# Mutating a nanobody against a halobacterial output domain

A glutamate on a loop marks one side of the site studied here, on an archaeal halobacterial output domain-containing protein. Nearby runs a helix bearing aspartates and small side chains. All structures and binding outcomes below come from computation, not measurement.

Target sequence: MNTAPVREHLLGERREWVQTAIDCADAVASGWGGATTTDSETVVSPYRTTLDRAGVLANAPAVLRECVEAAGERLSANPVAAPPYVVVTSEGLLLRATLDERLLVRVRVFGLADGTYERVNESPAETVAVELA

Starting nanobody: QWQLVESGGGLVQAGGSLRLSCTASGFTGSLRIAGWYRQTAGNEREWVAFITESGFTLYADSVKGRFTISRDNAKNTVYLQMNSLKPEDTAVYYCAARLRGNLSKLHWGQGTPVTVSS

Co-folded model of the target and the binder:
Amino acid sequence: MNTAPVREHLLGERREWVQTAIDCADAVASGWGGATTTDSETVVSPYRTTLDRAGVLANAPAVLRECVEAAGERLSANPVAAPPYVVVTSEGLLLRATLDERLLVRVRVFGLADGTYERVNESPAETVAVELA
Amino acid sequence: QWQLVESGGGLVQAGGSLRLSCTASGFTGSLRIAGWYRQTAGNEREWVAFITESGFTLYADSVKGRFTISRDNAKNTVYLQMNSLKPEDTAVYYCAARLRGNLSKLHWGQGTPVTVSS
């Protein structure tokens, strides 16, 4: 299973979807009133709400299926916009598929260190990570 | 040295309108995200609206439908059109921005006072 085509798909055909997820993270960080926050209530829940209102979560199952197909595989069932397929985490958005290996697509927009959240990564290329686990 | 400069504040009767502007004076780069906050005496600054470089907008519930944020990237200027103003909107309005290439620093303007009389 090859991750390069998955990354190419996300940064090409789905670039707008990735950019919208980035914009949502910028939105959340703008509500902190400073560069960082230590209040987890101002990060994950607002990010999920903002992603939902922007249509990012509604499209996430289709994006995941496309990523699996770009890797040369096929999902046995249609994914839904919920765990285990679509997860909003303290670091951003995670798409997950279990195949011969586990495909992980990360939209990395927050850093967390010692209880402090910050906004990380600016471009789609910096933000997207594709892994096999 | 560059700075964010707000203008357009003043005194207006309830139901009236004002247009705030915020210009990045002396800046040649790109504003990653820009927005407006407001502050009343004795309280923390309250987020009002923001707009991203790509044009995505979001509003606080208290102003949704009454305020519109927009930007002119060629002028490095952000606008807040405030309609149907209420006495509760009385505050000092601050422009704030993050720059492309520096997500860790939030830049603030000096503030422009808005008073909405009943």

Numbering is sequential along each chain, not by an antibody scheme. In the starting model, the binder's CDR2 lies against the target helix from D23 to S30, CDR1 meets target D26, and CDR3 reaches the loops around target G34 and that glutamate, E122. Each mutant is made from, and compared with, the best binder so far, called the parent sequence.

## 1. G101->E

What does G101->E do to a CDR3 glycine whose backbone hydrogen-bonds to target E122?

It is expected to reduce affinity greatly. The mutant cannot be placed reliably on the target, but a glutamate could repel E122 or strain a turn that suits glycine.

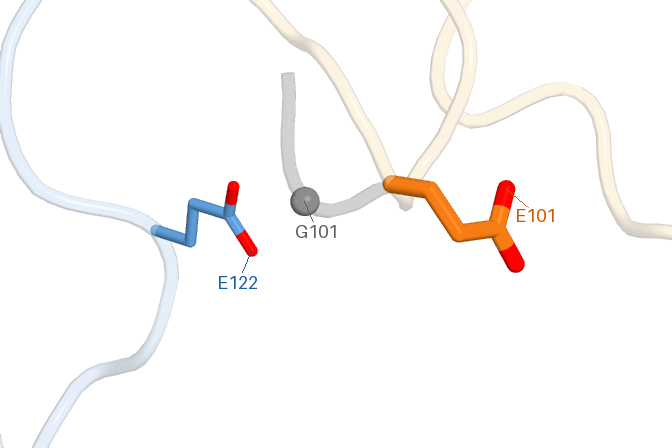
G101->E beside target E122, with the old residue in gray, the new in orange and target residues in blue. The close-ups each come from a single predicted structure, whose polar contacts are dashed; the text follows the consensus of the predictions, so the two can differ.

## 2. L103->Y

Binder L103, in CDR3, rests against target R119, V120 and E122, so what follows from L103->Y?

Affinity is expected to fall. No dependable binding geometry emerges, though tyrosine may be too bulky for the space leucine fills.

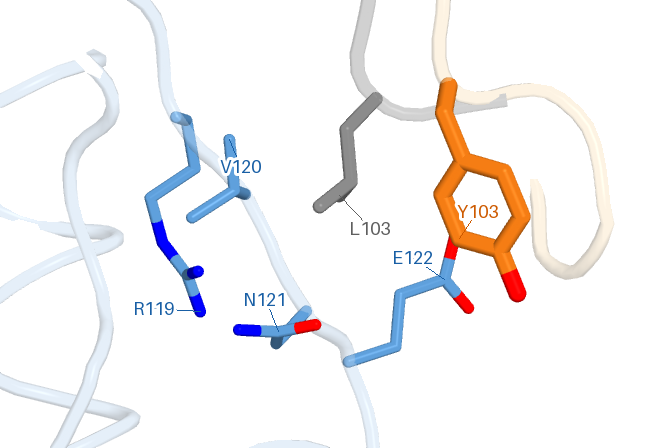
L103->Y laid onto the parent's pose, with target R119, V120, N121 and E122.

## 3. S54->K + R100->S

How does S54->K + R100->S fare, given that CDR2's S54 hydrogen-bonds to target D23 and CDR3's R100 only grazes target E122?

The pair is expected to reduce affinity sharply, and its placement is uncertain. Lysine complements aspartate in charge but may be too long to replace serine's close hydrogen bond. Neither mutation is tested alone.

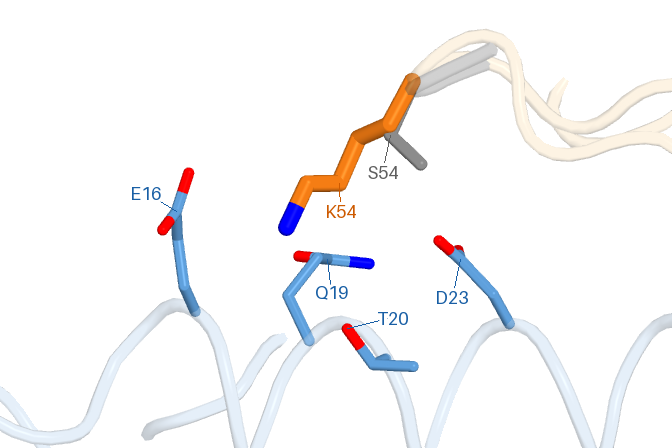
S54->K laid onto the parent's pose, with target E16, Q19, T20 and D23.

## 4. R100->S + S104->T

What about R100->S + S104->T, at CDR3 residues that merely brush target E122 and A35, respectively?

Reduced affinity is expected, with no trustworthy model of the complex. Such light contacts explain little, although losing a positive charge near an acidic surface may matter.

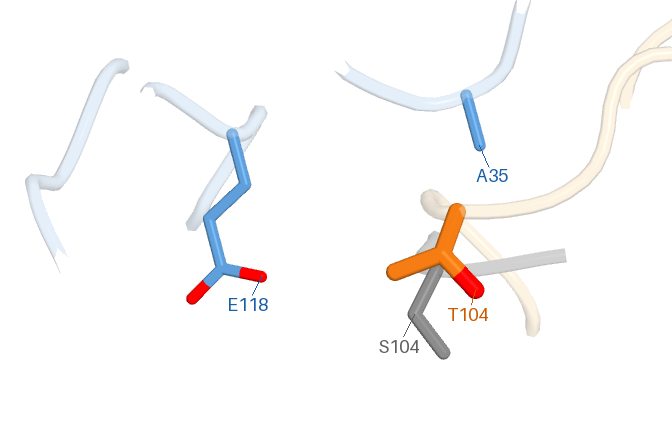
S104->T with target A35 and E118.

## 5. F50->L

CDR2's F50 lies over target A27 and S30, so what does F50->L do?

The mutation is expected to reduce affinity. The new contacts are uncertain, but a flat ring probably covers these small helix residues better than leucine does.

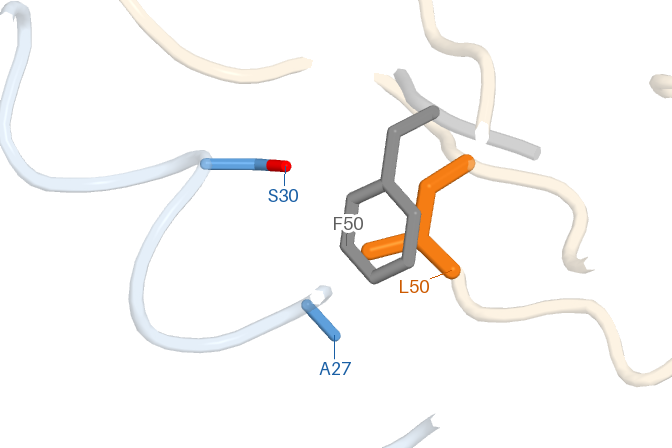
F50->L with target A27 and S30.

## 6. R32->Y + T52->S + L106->K

CDR1's R32 forms a salt bridge with target D26, leans on E122 and hydrogen-bonds to its backbone, and sits near the target's positive R119. CDR2's T52 rests on target D23, and CDR3's L106 skims target G33 and G34. What comes of R32->Y + T52->S + L106->K?

Together they are expected to enhance affinity, and this mutant becomes the parent sequence. Binder Y32 and S52 pack against and hydrogen-bond to target D26 and D23, respectively, while binder K106 lightly touches target S30 and W32. Elsewhere, binder F50 reaches target D26 and binder R100 forms a salt bridge with target E122, though binder R98 loses its bond to the target's G34 backbone. Easing repulsion with R119 while still engaging the aspartates may help, but no single mutation can be credited.

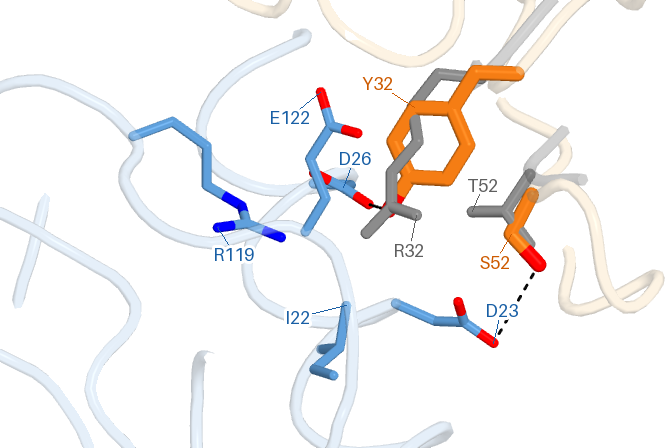
R32->Y + T52->S with target I22, D23, D26, R119 and E122.

## 7. F56->V + G101->N

With CDR2's F56 covering target D23, C24 and A54, and the binder's G101 backbone bonded to target E122, how does F56->V + G101->N perform?

A large drop in affinity is expected, and the binding geometry is unresolved. Valine covers less surface than phenylalanine, and asparagine restricts a loop more than glycine, so either could be responsible.

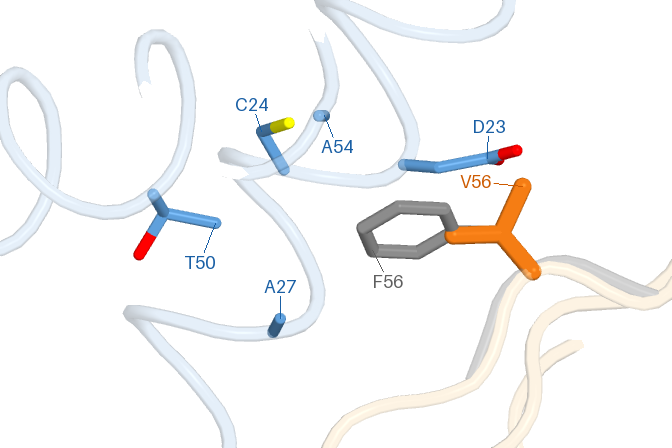
F56->V laid onto the parent's pose, with target D23, C24, A27, T50 and A54.

## 8. R100->Y + L103->Y

What happens with R100->Y + L103->Y, when binder R100 pairs with target E122 and binder L103 rests on target R119, V120 and E122?

This mutant is expected to reduce affinity greatly and has no reliable placement. Tyrosine cannot form the salt bridge, which may compound the cost of L103->Y seen in mutant 2.

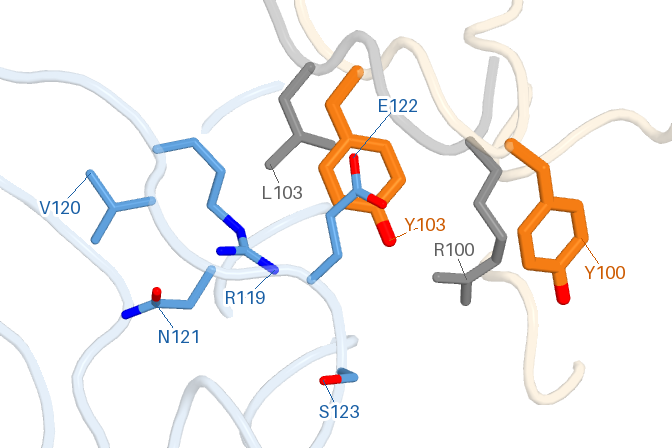
R100->Y + L103->Y laid onto the parent's pose, with target R119 through S123.

## 9. S104->L

CDR3's S104 hardly reaches target A35, so what does S104->L change?

It is expected to enhance affinity and joins the parent sequence. The leucine packs against target E118, probably using the nonpolar stretch that even a charged side chain offers.

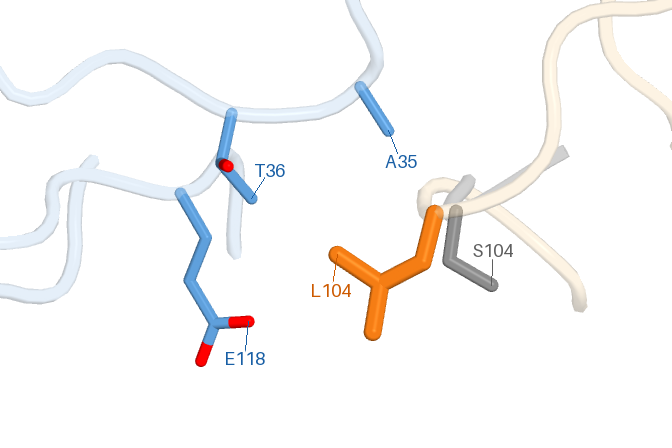
S104->L with target A35, T36 and E118.

## 10. L103->I

How does L103->I, a swap between isomers, affect the residue lying on target R119, V120 and E122?

Affinity is expected to decrease. Isoleucine keeps only the E122 contact, while binder Y32 loses its packing on target E122 and binder L104 leaves target E118. Branching nearer the backbone may unsettle the loop in this parent sequence.

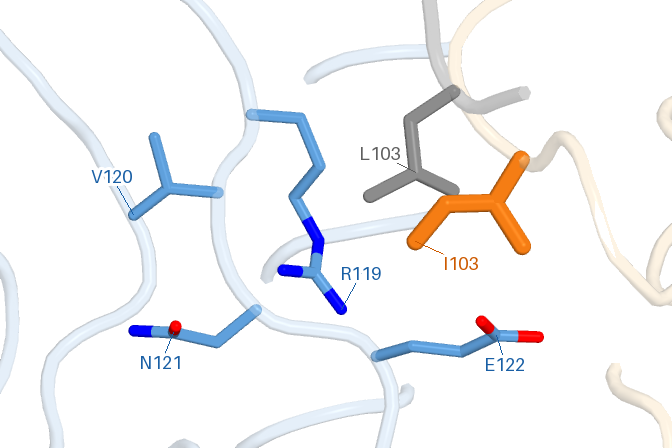
L103->I with target R119, V120, N121 and E122.

## 11. E53->S + K105->E

Neither CDR2's E53 nor CDR3's K105 touches the target consistently, so what results from E53->S + K105->E?

Enhanced affinity is expected, and both mutations are carried forward. Binder S53 and E105 only graze target Q19 and A35, respectively. Around them, binder Y32 gains a hydrogen bond to target R119, binder R98 bonds to the target's A35 backbone, and binder S54 meets target Q19. Binder F56 loses target A54, and binder R100 loses its salt bridge. The benefit seems indirect and cannot be assigned to either mutation, though removing a negative charge near the acidic helix may contribute.

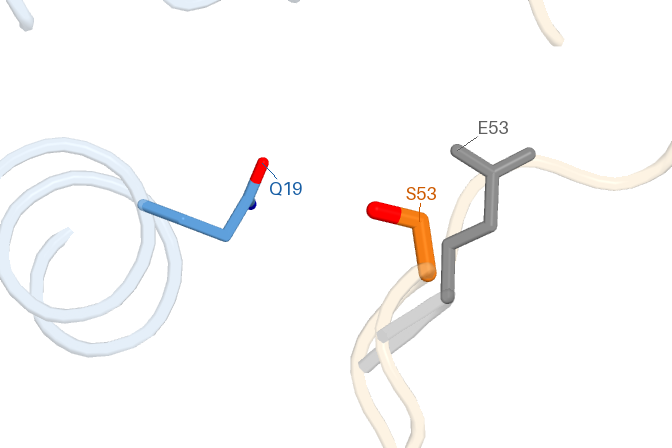
E53->S with target Q19.

## 12. N102->H + L103->R

In CDR3, N102 brushes target E122 and L103 now spans target R119 through E122. What does N102->H + L103->R bring?

The pair is expected to reduce affinity sharply. Both new side chains only skim E122. Binder Y32 loses its bond to target R119 and binder R98 lets go of target A35, although binder F56 picks up target T20 and A54. Lost leucine packing is a likely cause.

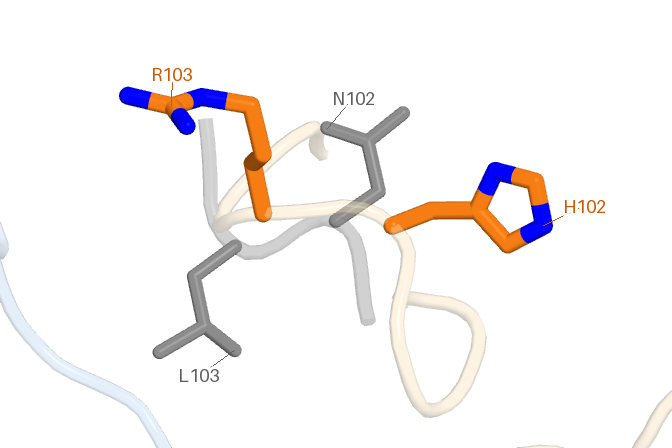
N102->H + L103->R, with the parent binder laid onto the mutant's pose.

## 13. L103->R

What does L103->R do alone, replacing the leucine that covers target R119 through E122?

It too is expected to reduce affinity greatly, so the histidine is not needed for a large loss. The arginine packs against target E122 and forms a salt bridge with it, but sits near target R119. Binder Y32 and R98 again lose target R119 and A35, respectively. Repulsion and lost packing probably outweigh the new charge pair.

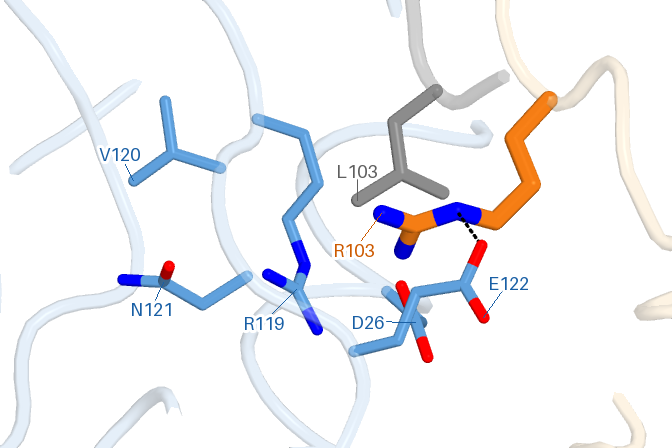
L103->R with target D26, R119, V120, N121 and E122.

## 14. L99->D

CDR3's L99 makes only glancing contact with target E122, so how does L99->D fare?

A steep fall in affinity is expected. The aspartate finds no lasting partner, and the binder shifts. Binder D61 gains a salt bridge with target R53, but binder Y32 loses target R119 and E122, and binder R98 trades its backbone partner from target A35 to G34. Leucine may support the shape of CDR3, and a negative charge may be unwelcome near E122.

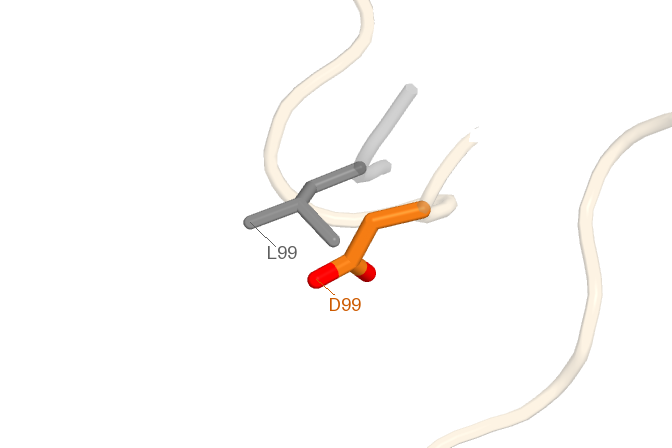
L99->D, with no target residue close enough to draw.

## 15. L103->I

What does L103->I do in the current parent sequence, where the leucine contacts target R119 through E122?

Expected affinity is essentially unchanged, and leucine stays. Isoleucine now holds target R119, V120 and E122. Binder R100 regains its salt bridge, while binder K106 loses contacts with target S30 and G34. The contrast with mutant 10 suggests that tolerance for isoleucine depends on the surrounding sequence.

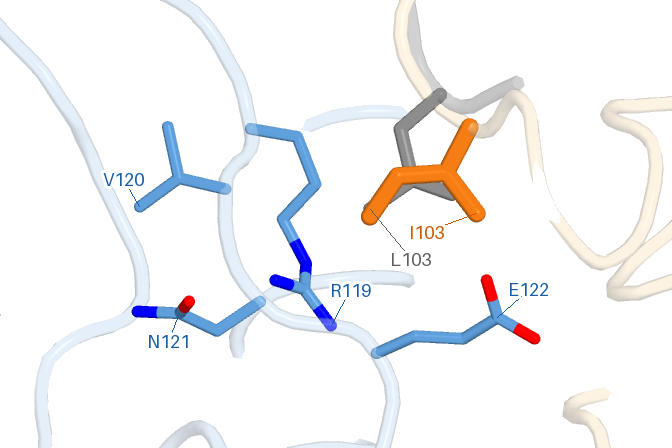
L103->I with target R119, V120, N121 and E122.

## 16. K106->P

CDR3's K106 now hydrogen-bonds to the backbone of target S30 and W32 and lies along G34 and A35. What follows from K106->P?

The mutation is expected to reduce affinity. Proline keeps the packing but cannot donate those hydrogen bonds, which probably explains the loss. Binder R98 also moves from target A35 to G34.

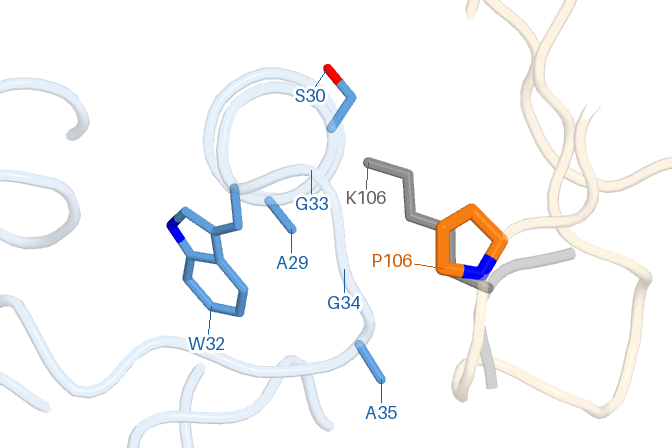
K106->P with target A29, S30, W32, G33, G34 and A35.

## 17. I33->S

CDR1's I33 presses against target D26, so what is the effect of I33->S?

It is expected to enhance affinity greatly and is kept. Serine makes no consistent target contact, so the contacts do not explain the gain. Possibly, removing a hydrophobic neighbor leaves the charged D26 better solvated.

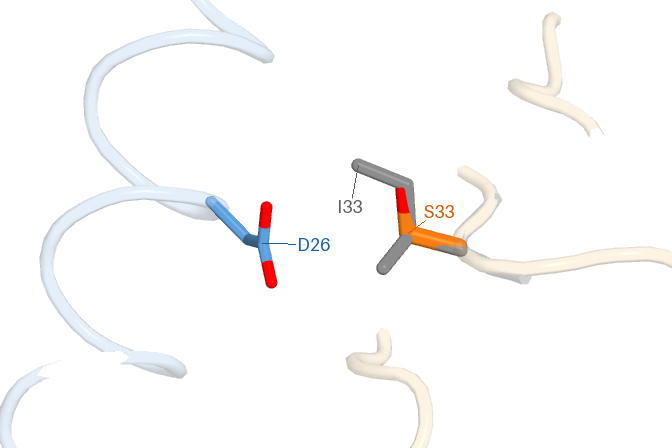
I33->S with target D26.

## Which design comes out best?

Mutant 17 does, with predicted affinity far above that of the starting nanobody. It carries R32->Y + I33->S + T52->S + E53->S + S104->L + K105->E + L106->K.

Its sequence: QWQLVESGGGLVQAGGSLRLSCTASGFTGSLYSAGWYRQTAGNEREWVAFISSSGFTLYADSVKGRFTISRDNAKNTVYLQMNSLKPEDTAVYYCAARLRGNLLEKHWGQGTPVTVSS

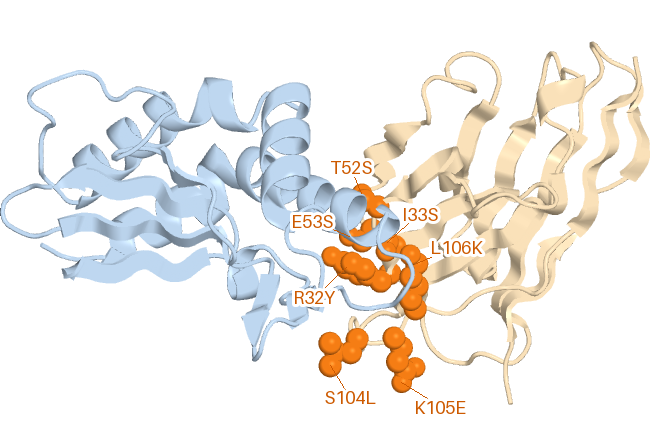
The final complex, with the target in pale blue, the binder in pale orange and side chains that differ from the start as orange spheres.

## What does this target want from a binder?

Along the helix, the predictions favor aromatic cover and neutral hydrogen-bond donors. Binder F50 lies over target D26, A27 and S30, while binder S52, S54 and F56 surround target D23. Binder Y32 links target D26 and R119, and framework Y37 bonds to the target's S30 backbone. At binder position 33, serine is strongly preferred to isoleucine.

In CDR3, they favor glycine at 101 for a backbone bond to target E122, and leucines at 103 and 104 against target E118 through E122. The long, positive side chains of binder R98 and K106 bond to the target backbone between A29 and A35. Binder Y32, S52, S53, E105 and K106 arrive in combinations, so their separate shares of the gains are uncertain.

The predictions disfavor acidic residues at binder positions 99 and 101, tyrosine or arginine at 103, leucine at 50 and proline at 106. They also caution against adding positive charge simply because the site is acidic: a side chain reaching for target E122 or D26 may meet R119 as well.